# An antibody Fv against a Planctomycetota STAS domain-containing protein

A histidine in a short loop between helices marks this site on the target, a STAS domain-containing protein from Planctomycetota. Beside it lies a helical surface that mixes hydrophobic and charged side chains. All structures and binding effects here are evaluated by computation, and none is measured.

Target sequence: MPADYPPEIVKEGQVTVVALGPEYENLDEPRLDALTEVLLQVAETASPPVVVLDLSHTLFFGSAFIEVIFRMWNRLNHRDGGRFCICGLSEYCTEVLQVTHLDKLWETYANRDEAIKALNS

Starting Fv: VH: QVQLVESGGGVVQPGRSLRLSCAASGFTFSSYNMHWVRQAPGKGLEWVAVMYLKKDSADYVDSVKGRFTISRDNSKNTLYLQMNRLRAEDTAVYYCARESWYEEDDNEIYDGFGLDVWGQGTTVTVSS VL: DIQMTQSPSSLSASVGDRVTITCRASQGIGSFFGWYQQKPGKAPKRLIYAASKLTSGVPSRFSGSGSGTEFTLTISSVQPEDFVTYYCLQAFSLPWTFGGGTKVEIK

Here is the predicted structure of the unmutated complex.
Amino acid sequence: MPADYPPEIVKEGQVTVVALGPEYENLDEPRLDALTEVLLQVAETASPPVVVLDLSHTLFFGSAFIEVIFRMWNRLNHRDGGRFCICGLSEYCTEVLQVTHLDKLWETYANRDEAIKALNS
Amino acid sequence: QVQLVESGGGVVQPGRSLRLSCAASGFTFSSYNMHWVRQAPGKGLEWVAVMYLKKDSADYVDSVKGRFTISRDNSKNTLYLQMNRLRAEDTAVYYCARESWYEEDDNEIYDGFGLDVWGQGTTVTVSS
Amino acid sequence: DIQMTQSPSSLSASVGDRVTITCRASQGIGSFFGWYQQKPGKAPKRLIYAASKLTSGVPSRFSGSGSGTEFTLTISSVQPEDFVTYYCLQAFSLPWTFGGGTKVEIK
């Protein structure tokens, strides 16, 4: 099923930014299936495969969304020149990445502009 | 022929130090997170530490923090565990293990997570 | 820390029996979970990753199920080489934690 609230997808230079809107303040199971299809499609098709996931409107997520992020990253990692980062994490979501130690696998930035600058270099 | 081979185990007195090595071959060592897992005699498995791709990043189980240091030398394809101020409870077989992020089966990429390659282990005995 | 409660700690079975081993996590871990087999004197070997996926080369008599907090390893028809020890592992948050182990013994 298509996502009821599709993410904003914009290209800035070589970087594709995928931004979740305020409808995804709490990422829970009923909304994840449709969103997952969109996010994985971006990870599989972005050209170049350089993607920022912008979570600036998301306050909470759990293990289910962490699996989605992991699947995006794996797809990008398997493409030549693939790069991935996250921006706009809330304090809670930052702690979630820290306790899972995924903050050691994924670069994170305070906002979209910083992420784009890092990936365009 | 992905392979991990540990060395450096031995018998030492409490308070002493040992350095374990894990030589990797058959894969791109610098592309993987690497772990140490230990098993006390007759007991279960205990995760000890991880060394991330970033060579300054590591995490430890609480019981070894401040005493053990995990490190890697990508030019030598070698993982290390420096064990200081050893205690009797550190007595164990120490395994190094490779973290995997995916599996391929048929035409699909499956998101795998865990320790897919293990060494044979090296034994550390701490006794007075 | 996430506690992994593995049961039973040991069980007896005859060749051909169906064997079931369970692990329960103290909090939700999604599918960041695997099953490992350890023969005496050897390193562990991964059997199941992502809760339910067979590692390449593992016989199809092994299967895993579950997500979240409850996970099951099933051996549909136990063979002589399967009478060894099994561990579960959560790989969701550090420290990664193993279950206490299940020794499968021949009856």

Numbering is sequential along each chain, with no antibody numbering scheme. Each mutant is compared with the parent, the best design up to that point.

## 1. Light-chain Leu94Glu

Light-chain Leu94, in CDR-L3, rests against the target's loop histidine, His101. When Leu94Glu is applied, contact with the target should weaken sharply, so the parent stays.

The mutant has no reliable modelled pose. A likely reason is that glutamate replaces a nonpolar surface with a charge that is costly to bury against the histidine ring.

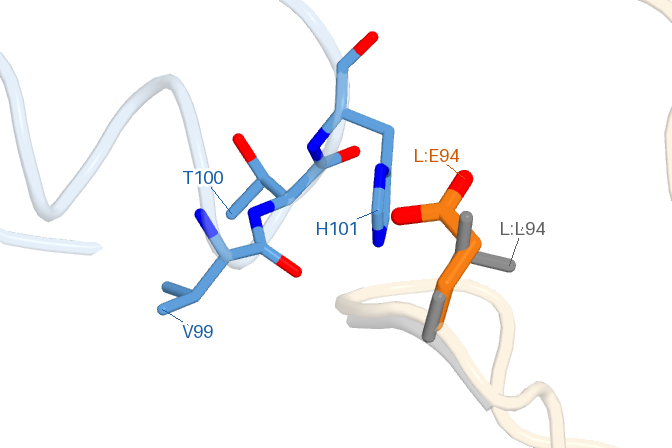
Light-chain Leu94Glu, laid onto the parent's pose near target Val99, Thr100 and His101, with the old side chain gray, the new one orange and target residues blue. Only one of the repeated predictions is pictured each time, with dashes for its possible hydrogen bonds; the discussion ignores those that don't recur across predictions.

## 2. Heavy-chain Asp59Asn

Heavy-chain Asp59, in CDR-H2, lies against target His101, hydrogen-bonds to it and forms a salt bridge with target Lys104. With Asp59Asn, the predicted association seems to deteriorate greatly, and the replacement is dropped.

No dependable pose emerges. Asparagine has nearly the same shape as aspartate, which suggests that the negative charge matters beside this histidine and lysine.

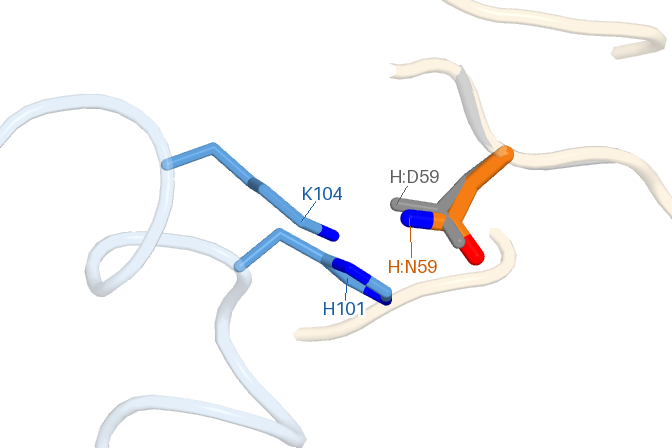
Heavy-chain Asp59Asn, laid onto the parent's pose beside target His101 and Lys104.

## 3. Light-chain Phe92His

Light-chain Phe92, in CDR-L3, covers target Ser63, Ile66 and Thr100. The Phe92His mutant is classified as strongly affinity-reducing in the prediction and is set aside.

Its placement on the target is uncertain. Histidine keeps a flat ring but is smaller and more polar, so it probably makes a poor partner for the isoleucine and the threonine methyl group.

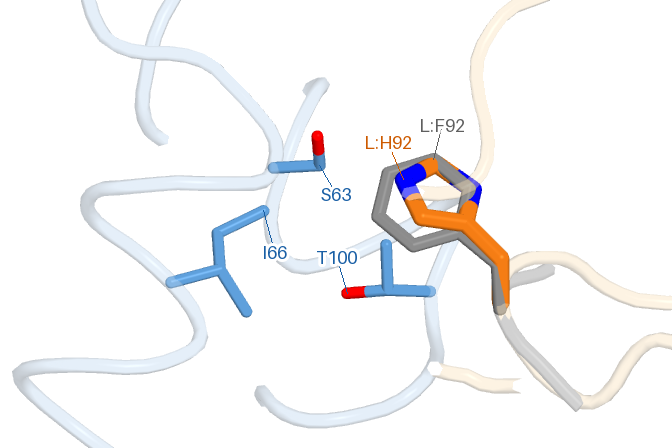
Light-chain Phe92His, laid onto the parent's pose near target Ser63, Ile66 and Thr100.

## 4. Heavy-chain Tyr52Thr and Trp101Tyr

Heavy-chain Tyr52, in CDR-H2, touches target His101 and Lys104 and hydrogen-bonds to the histidine. Heavy-chain Trp101, in CDR-H3, meets target Phe70 and Trp73 and makes a backbone hydrogen bond with target Asn74. Under Tyr52Thr and Trp101Tyr, predicted affinity goes down, and neither is kept.

The modelled complex is too uncertain to read. Threonine may be too short to span the histidine and lysine, or the new tyrosine's hydroxyl may suit the aromatic patch poorly. The two effects cannot be separated.

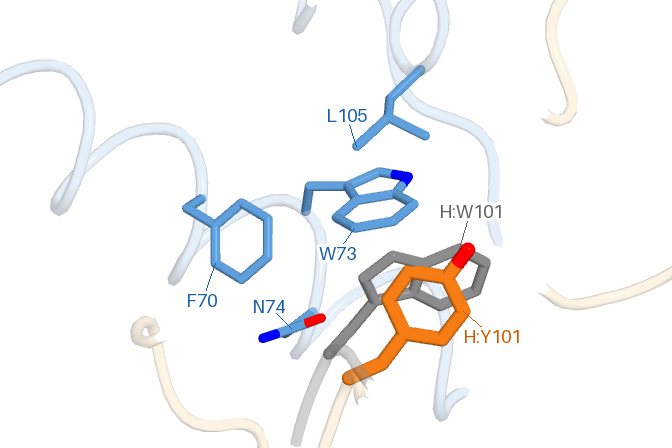
Heavy-chain Trp101Tyr, laid onto the parent's pose near target Phe70, Trp73, Asn74 and Leu105.

## 5. Heavy-chain Tyr52Thr and light-chain Phe92Trp

Heavy-chain Tyr52 lies across target His101 and Lys104, while light-chain Phe92 sits over target Ser63, Ile66 and Thr100. The predicted effect of Tyr52Thr with Phe92Trp on binding is unfavorable, so the parent is unchanged.

Again there is no trustworthy pose. Tyr52Thr is shared with the previous mutant, which makes it a suspect, but the bulkier tryptophan could also crowd its patch.

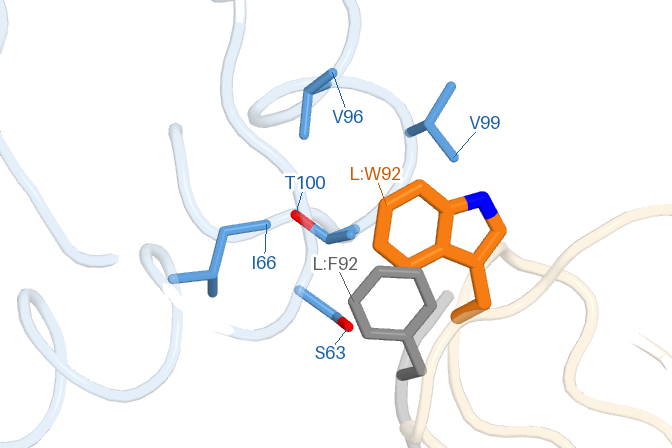
Light-chain Phe92Trp with target Ser63, Ile66, Val96, Val99 and Thr100.

## 6. Heavy-chain Asp59Tyr and Ile109Glu

Heavy-chain Asp59 engages target His101 and Lys104, and heavy-chain Ile109, in CDR-H3, leans on target His78. When Asp59Tyr and Ile109Glu are applied, contact with the target should weaken severely. Both are discarded.

The prediction settles on no clear binding mode. Losing the charge at heavy-chain position 59 could be enough, as Asp59Asn suggests, although putting glutamate at a nonpolar contact may also contribute.

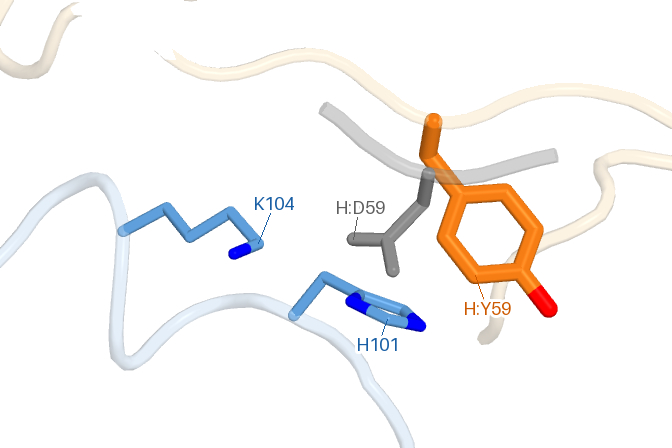
Heavy-chain Asp59Tyr beside target His101 and Lys104.

## 7. Heavy-chain Ile109Leu and light-chain Gly30Ala

Heavy-chain Ile109 contacts target His78, and light-chain Gly30, in CDR-L1, only grazes target Ser63 and Glu67. With Ile109Leu and Gly30Ala, the predicted association seems to improve. This mutant becomes the parent.

Leu109 keeps the histidine contact, and Ala30 now sits against Ser63 and Glu67. Elsewhere, heavy-chain Trp101 reaches target Leu105, and light-chain Gly28 gains a backbone hydrogen bond with target Ser63. The added methyl group may fill a small gap or steady CDR-L1, but the leucine could share the credit.

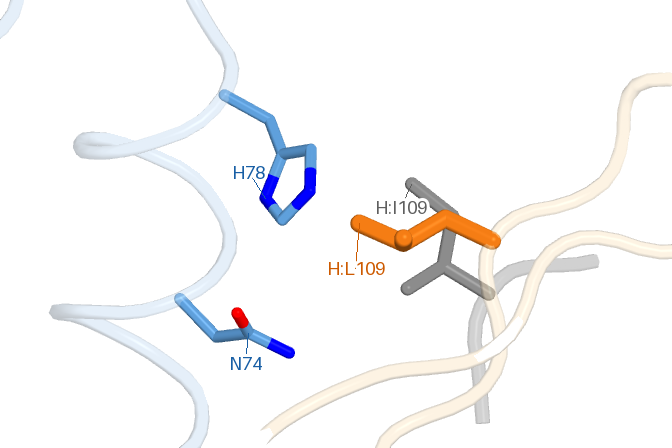
Heavy-chain Ile109Leu with target Asn74 and His78.

## 8. Heavy-chain Leu53Tyr

Heavy-chain Leu53, in CDR-H2, has no consistent contact with the target. The Leu53Tyr mutant is classified as affinity-enhancing in the prediction and takes over as the parent.

The tyrosine just brushes target Trp73 and Leu105. Nearby, heavy-chain Lys55 now touches target Lys104 and hydrogen-bonds to the backbone of target Asp103. Since the ring's own contact is light, the benefit may come partly from how it seats the rest of CDR-H2.

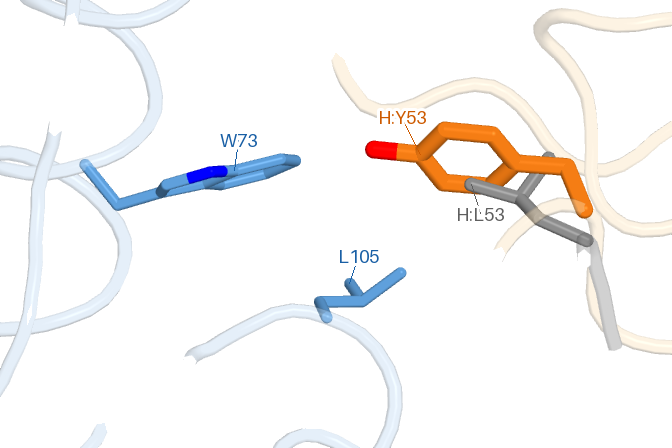
Heavy-chain Leu53Tyr near target Trp73 and Leu105.

## 9. Heavy-chain Ser57Glu and Phe113Ile

Heavy-chain Ser57, in CDR-H2, scarcely reaches target Lys104, and heavy-chain Phe113, in CDR-H3, rests against target Phe70. Under Ser57Glu and Phe113Ile, predicted affinity goes up, and both are carried forward.

Glu57 lies along the lysine, Ile113 keeps the Phe70 contact, and light-chain Phe32 gains contact with target Leu102. Heavy-chain Lys55 loses its new contacts, and heavy-chain Asp59 loses its salt bridge, so that particular pairing seems dispensable here. Glutamate may complement the lysine's charge, while the smaller isoleucine may let neighbors settle closer. Neither is tested alone.

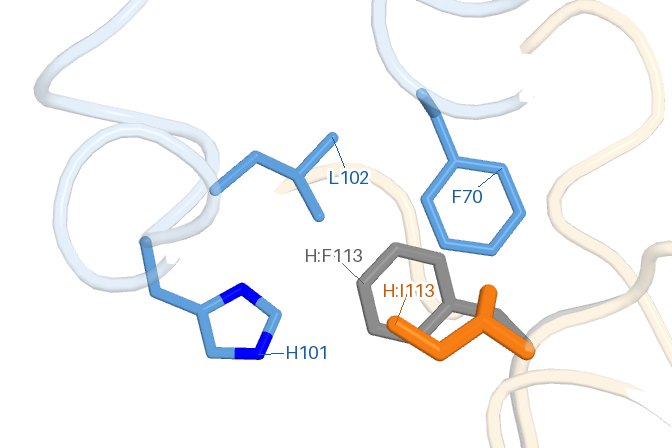
Heavy-chain Phe113Ile with target Phe70, His101 and Leu102.

## 10. Heavy-chain Tyr52Phe and Asp111Ser

In this parent, heavy-chain Tyr52 touches target His101 and Lys104 without its earlier hydrogen bond. Heavy-chain Asp111, in CDR-H3, lies against target Arg71, forms salt bridges with Arg71 and Arg75, and hydrogen-bonds to target Asn74. The predicted effect of Tyr52Phe with Asp111Ser is strongly unfavorable, and the pair is dropped.

No credible pose remains. Leaving the arginines without their counter-charge is the likelier cause, though a role for the tyrosine hydroxyl cannot be excluded.

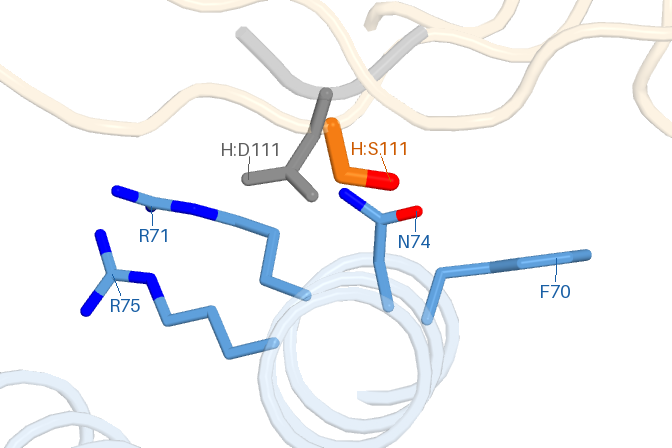
Heavy-chain Asp111Ser with target Phe70, Arg71, Asn74 and Arg75.

## 11. Heavy-chain Tyr102Val and light-chain Ala30Gly

Heavy-chain Tyr102, in CDR-H3, meets target His78, and light-chain Ala30 sits against target Ser63 and Glu67. When Tyr102Val and Ala30Gly are applied, contact with the target should weaken markedly. The parent is retained.

Val102 still touches the histidine, while Gly30 gives up the alanine's packing and makes a backbone hydrogen bond with Ser63. These modest changes do not readily explain so large a drop. A smaller surface against His78 and a more flexible CDR-L1 are both plausible contributors.

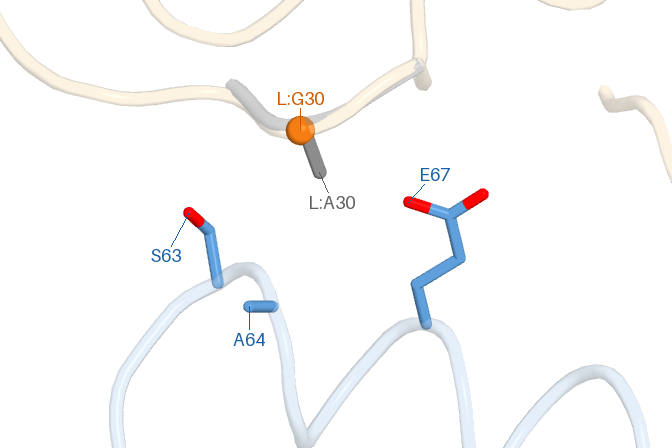
Light-chain Ala30Gly near target Ser63, Ala64 and Glu67.

## 12. Light-chain Phe92Leu

Light-chain Phe92 still covers target Ser63, Ile66 and Thr100. With Phe92Leu, the predicted association seems to hold. Without a clear gain, the parent keeps its phenylalanine.

Leucine contacts Ser63 and Thr100 but misses Ile66, and heavy-chain Lys55 again touches target Lys104. Set beside the histidine and tryptophan mutants, this suggests that moderate nonpolar bulk matters more than an aromatic ring, although those were made on an earlier parent.

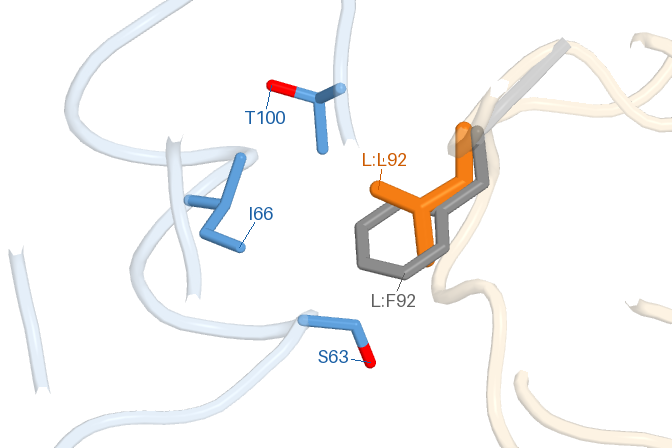
Light-chain Phe92Leu with target Ser63, Ile66 and Thr100.

## 13. Light-chain Gly28Trp

Light-chain Gly28, in CDR-L1, makes only glancing contact with target Ser63 in this parent. The Gly28Trp mutant is classified as strongly affinity-reducing in the prediction and is not kept.

The tryptophan finds no lasting partner on the target. Light-chain Ala30 loses its contact with target Glu67, and light-chain Ser31 loses its backbone hydrogen bond with the same residue. Heavy-chain Tyr102 also leaves target His78. Replacing glycine with so large a residue may reshape CDR-L1 and shift the whole Fv.

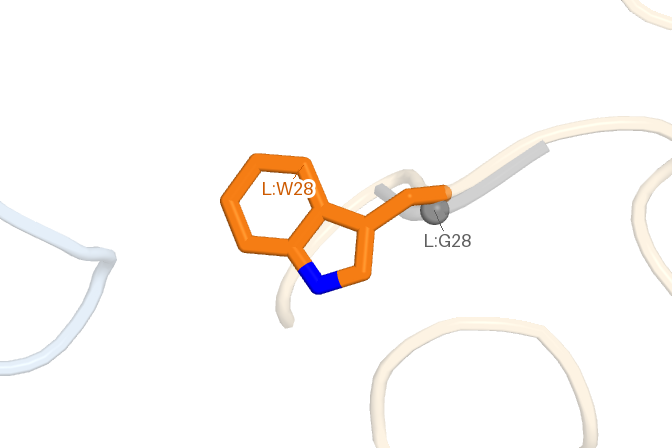
Light-chain Gly28Trp, with the parent laid onto the mutant's pose and no target residue near enough to draw.

## 14. Heavy-chain Ser100Val and Trp101Phe

Heavy-chain Ser100, in CDR-H3, has no stable target contact. Its neighbor Trp101 meets target Phe70, Trp73 and Leu105 and makes a backbone hydrogen bond with target Asn74. Under Ser100Val and Trp101Phe, predicted affinity goes up, and both are kept.

Phe101 preserves all of those interactions, Val100 stays clear of the target, and heavy-chain Lys55 regains contact with target Lys104. The contacts say little about the gain. A compact ring without tyrosine's hydroxyl may suit the hydrophobic patch, or valine may stiffen the loop.

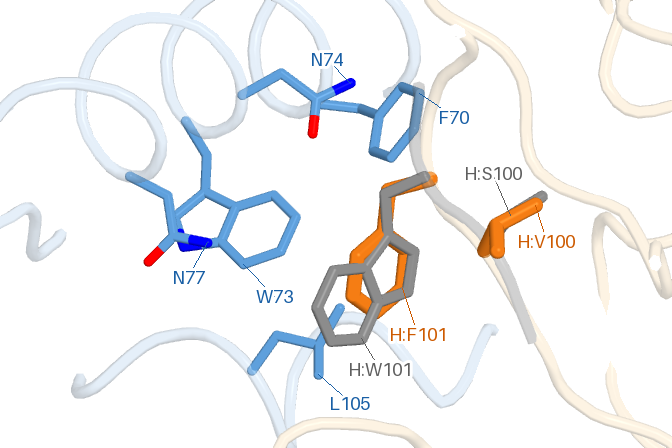
Heavy-chain Trp101Phe and Ser100Val with target Phe70, Trp73, Asn74, Asn77 and Leu105.

## The resulting design

Mutant 14 is the best overall, with a confidently modelled interface and far better predicted binding than the starting Fv. It carries heavy-chain Leu53Tyr, Ser57Glu, Ser100Val, Trp101Phe, Ile109Leu and Phe113Ile, plus light-chain Gly30Ala.

Final Fv: VH: QVQLVESGGGVVQPGRSLRLSCAASGFTFSSYNMHWVRQAPGKGLEWVAVMYYKKDEADYVDSVKGRFTISRDNSKNTLYLQMNRLRAEDTAVYYCAREVFYEEDDNELYDGIGLDVWGQGTTVTVSS VL: DIQMTQSPSSLSASVGDRVTITCRASQGIASFFGWYQQKPGKAPKRLIYAASKLTSGVPSRFSGSGSGTEFTLTISSVQPEDFVTYYCLQAFSLPWTFGGGTKVEIK

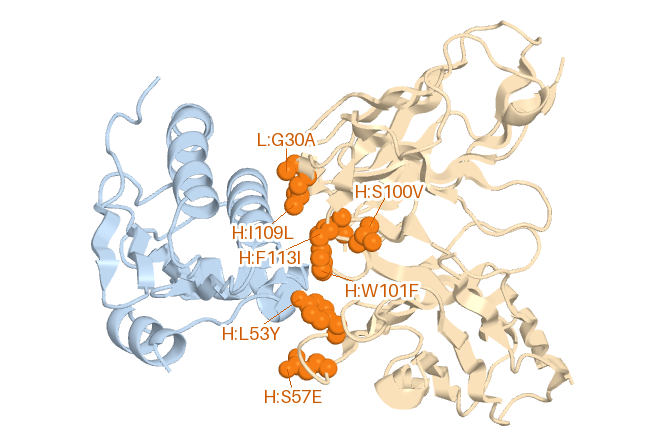
The whole final complex, with the target pale blue, the binder pale orange and side chains that differ from the start shown as orange spheres.

## What this target wants from a binder

The predictions favor acidic partners for the target's basic residues. In the final model, heavy-chain Glu57 and Asp59 both form salt bridges with target Lys104, and heavy-chain Asp111 pairs with target Arg71 and Arg75. Target His101 is enclosed by heavy-chain Tyr52 and light-chain Leu94 and Trp96, with a hydrogen bond from heavy-chain Glu99.

Along the helical surface, they favor hydrophobic side chains that fit without being the largest available. Heavy-chain Phe101 and Ile113 meet target Phe70, and Phe101 extends to target Trp73 and Leu105, with heavy-chain Tyr53 also reaching Leu105. Heavy-chain Tyr102 and Leu109 cover target His78. Light-chain position 92 accepts phenylalanine or leucine, and small residues at light-chain positions 28 and 30 suit the approach to target Ser63 and Glu67.

Single replacements argue against neutralizing heavy-chain Asp59, putting glutamate at light-chain 94 or histidine at light-chain 92, and adding a bulky ring at light-chain 28. The predictions also favor keeping heavy-chain Tyr52, Tyr102 and Asp111, though that evidence comes only from paired replacements.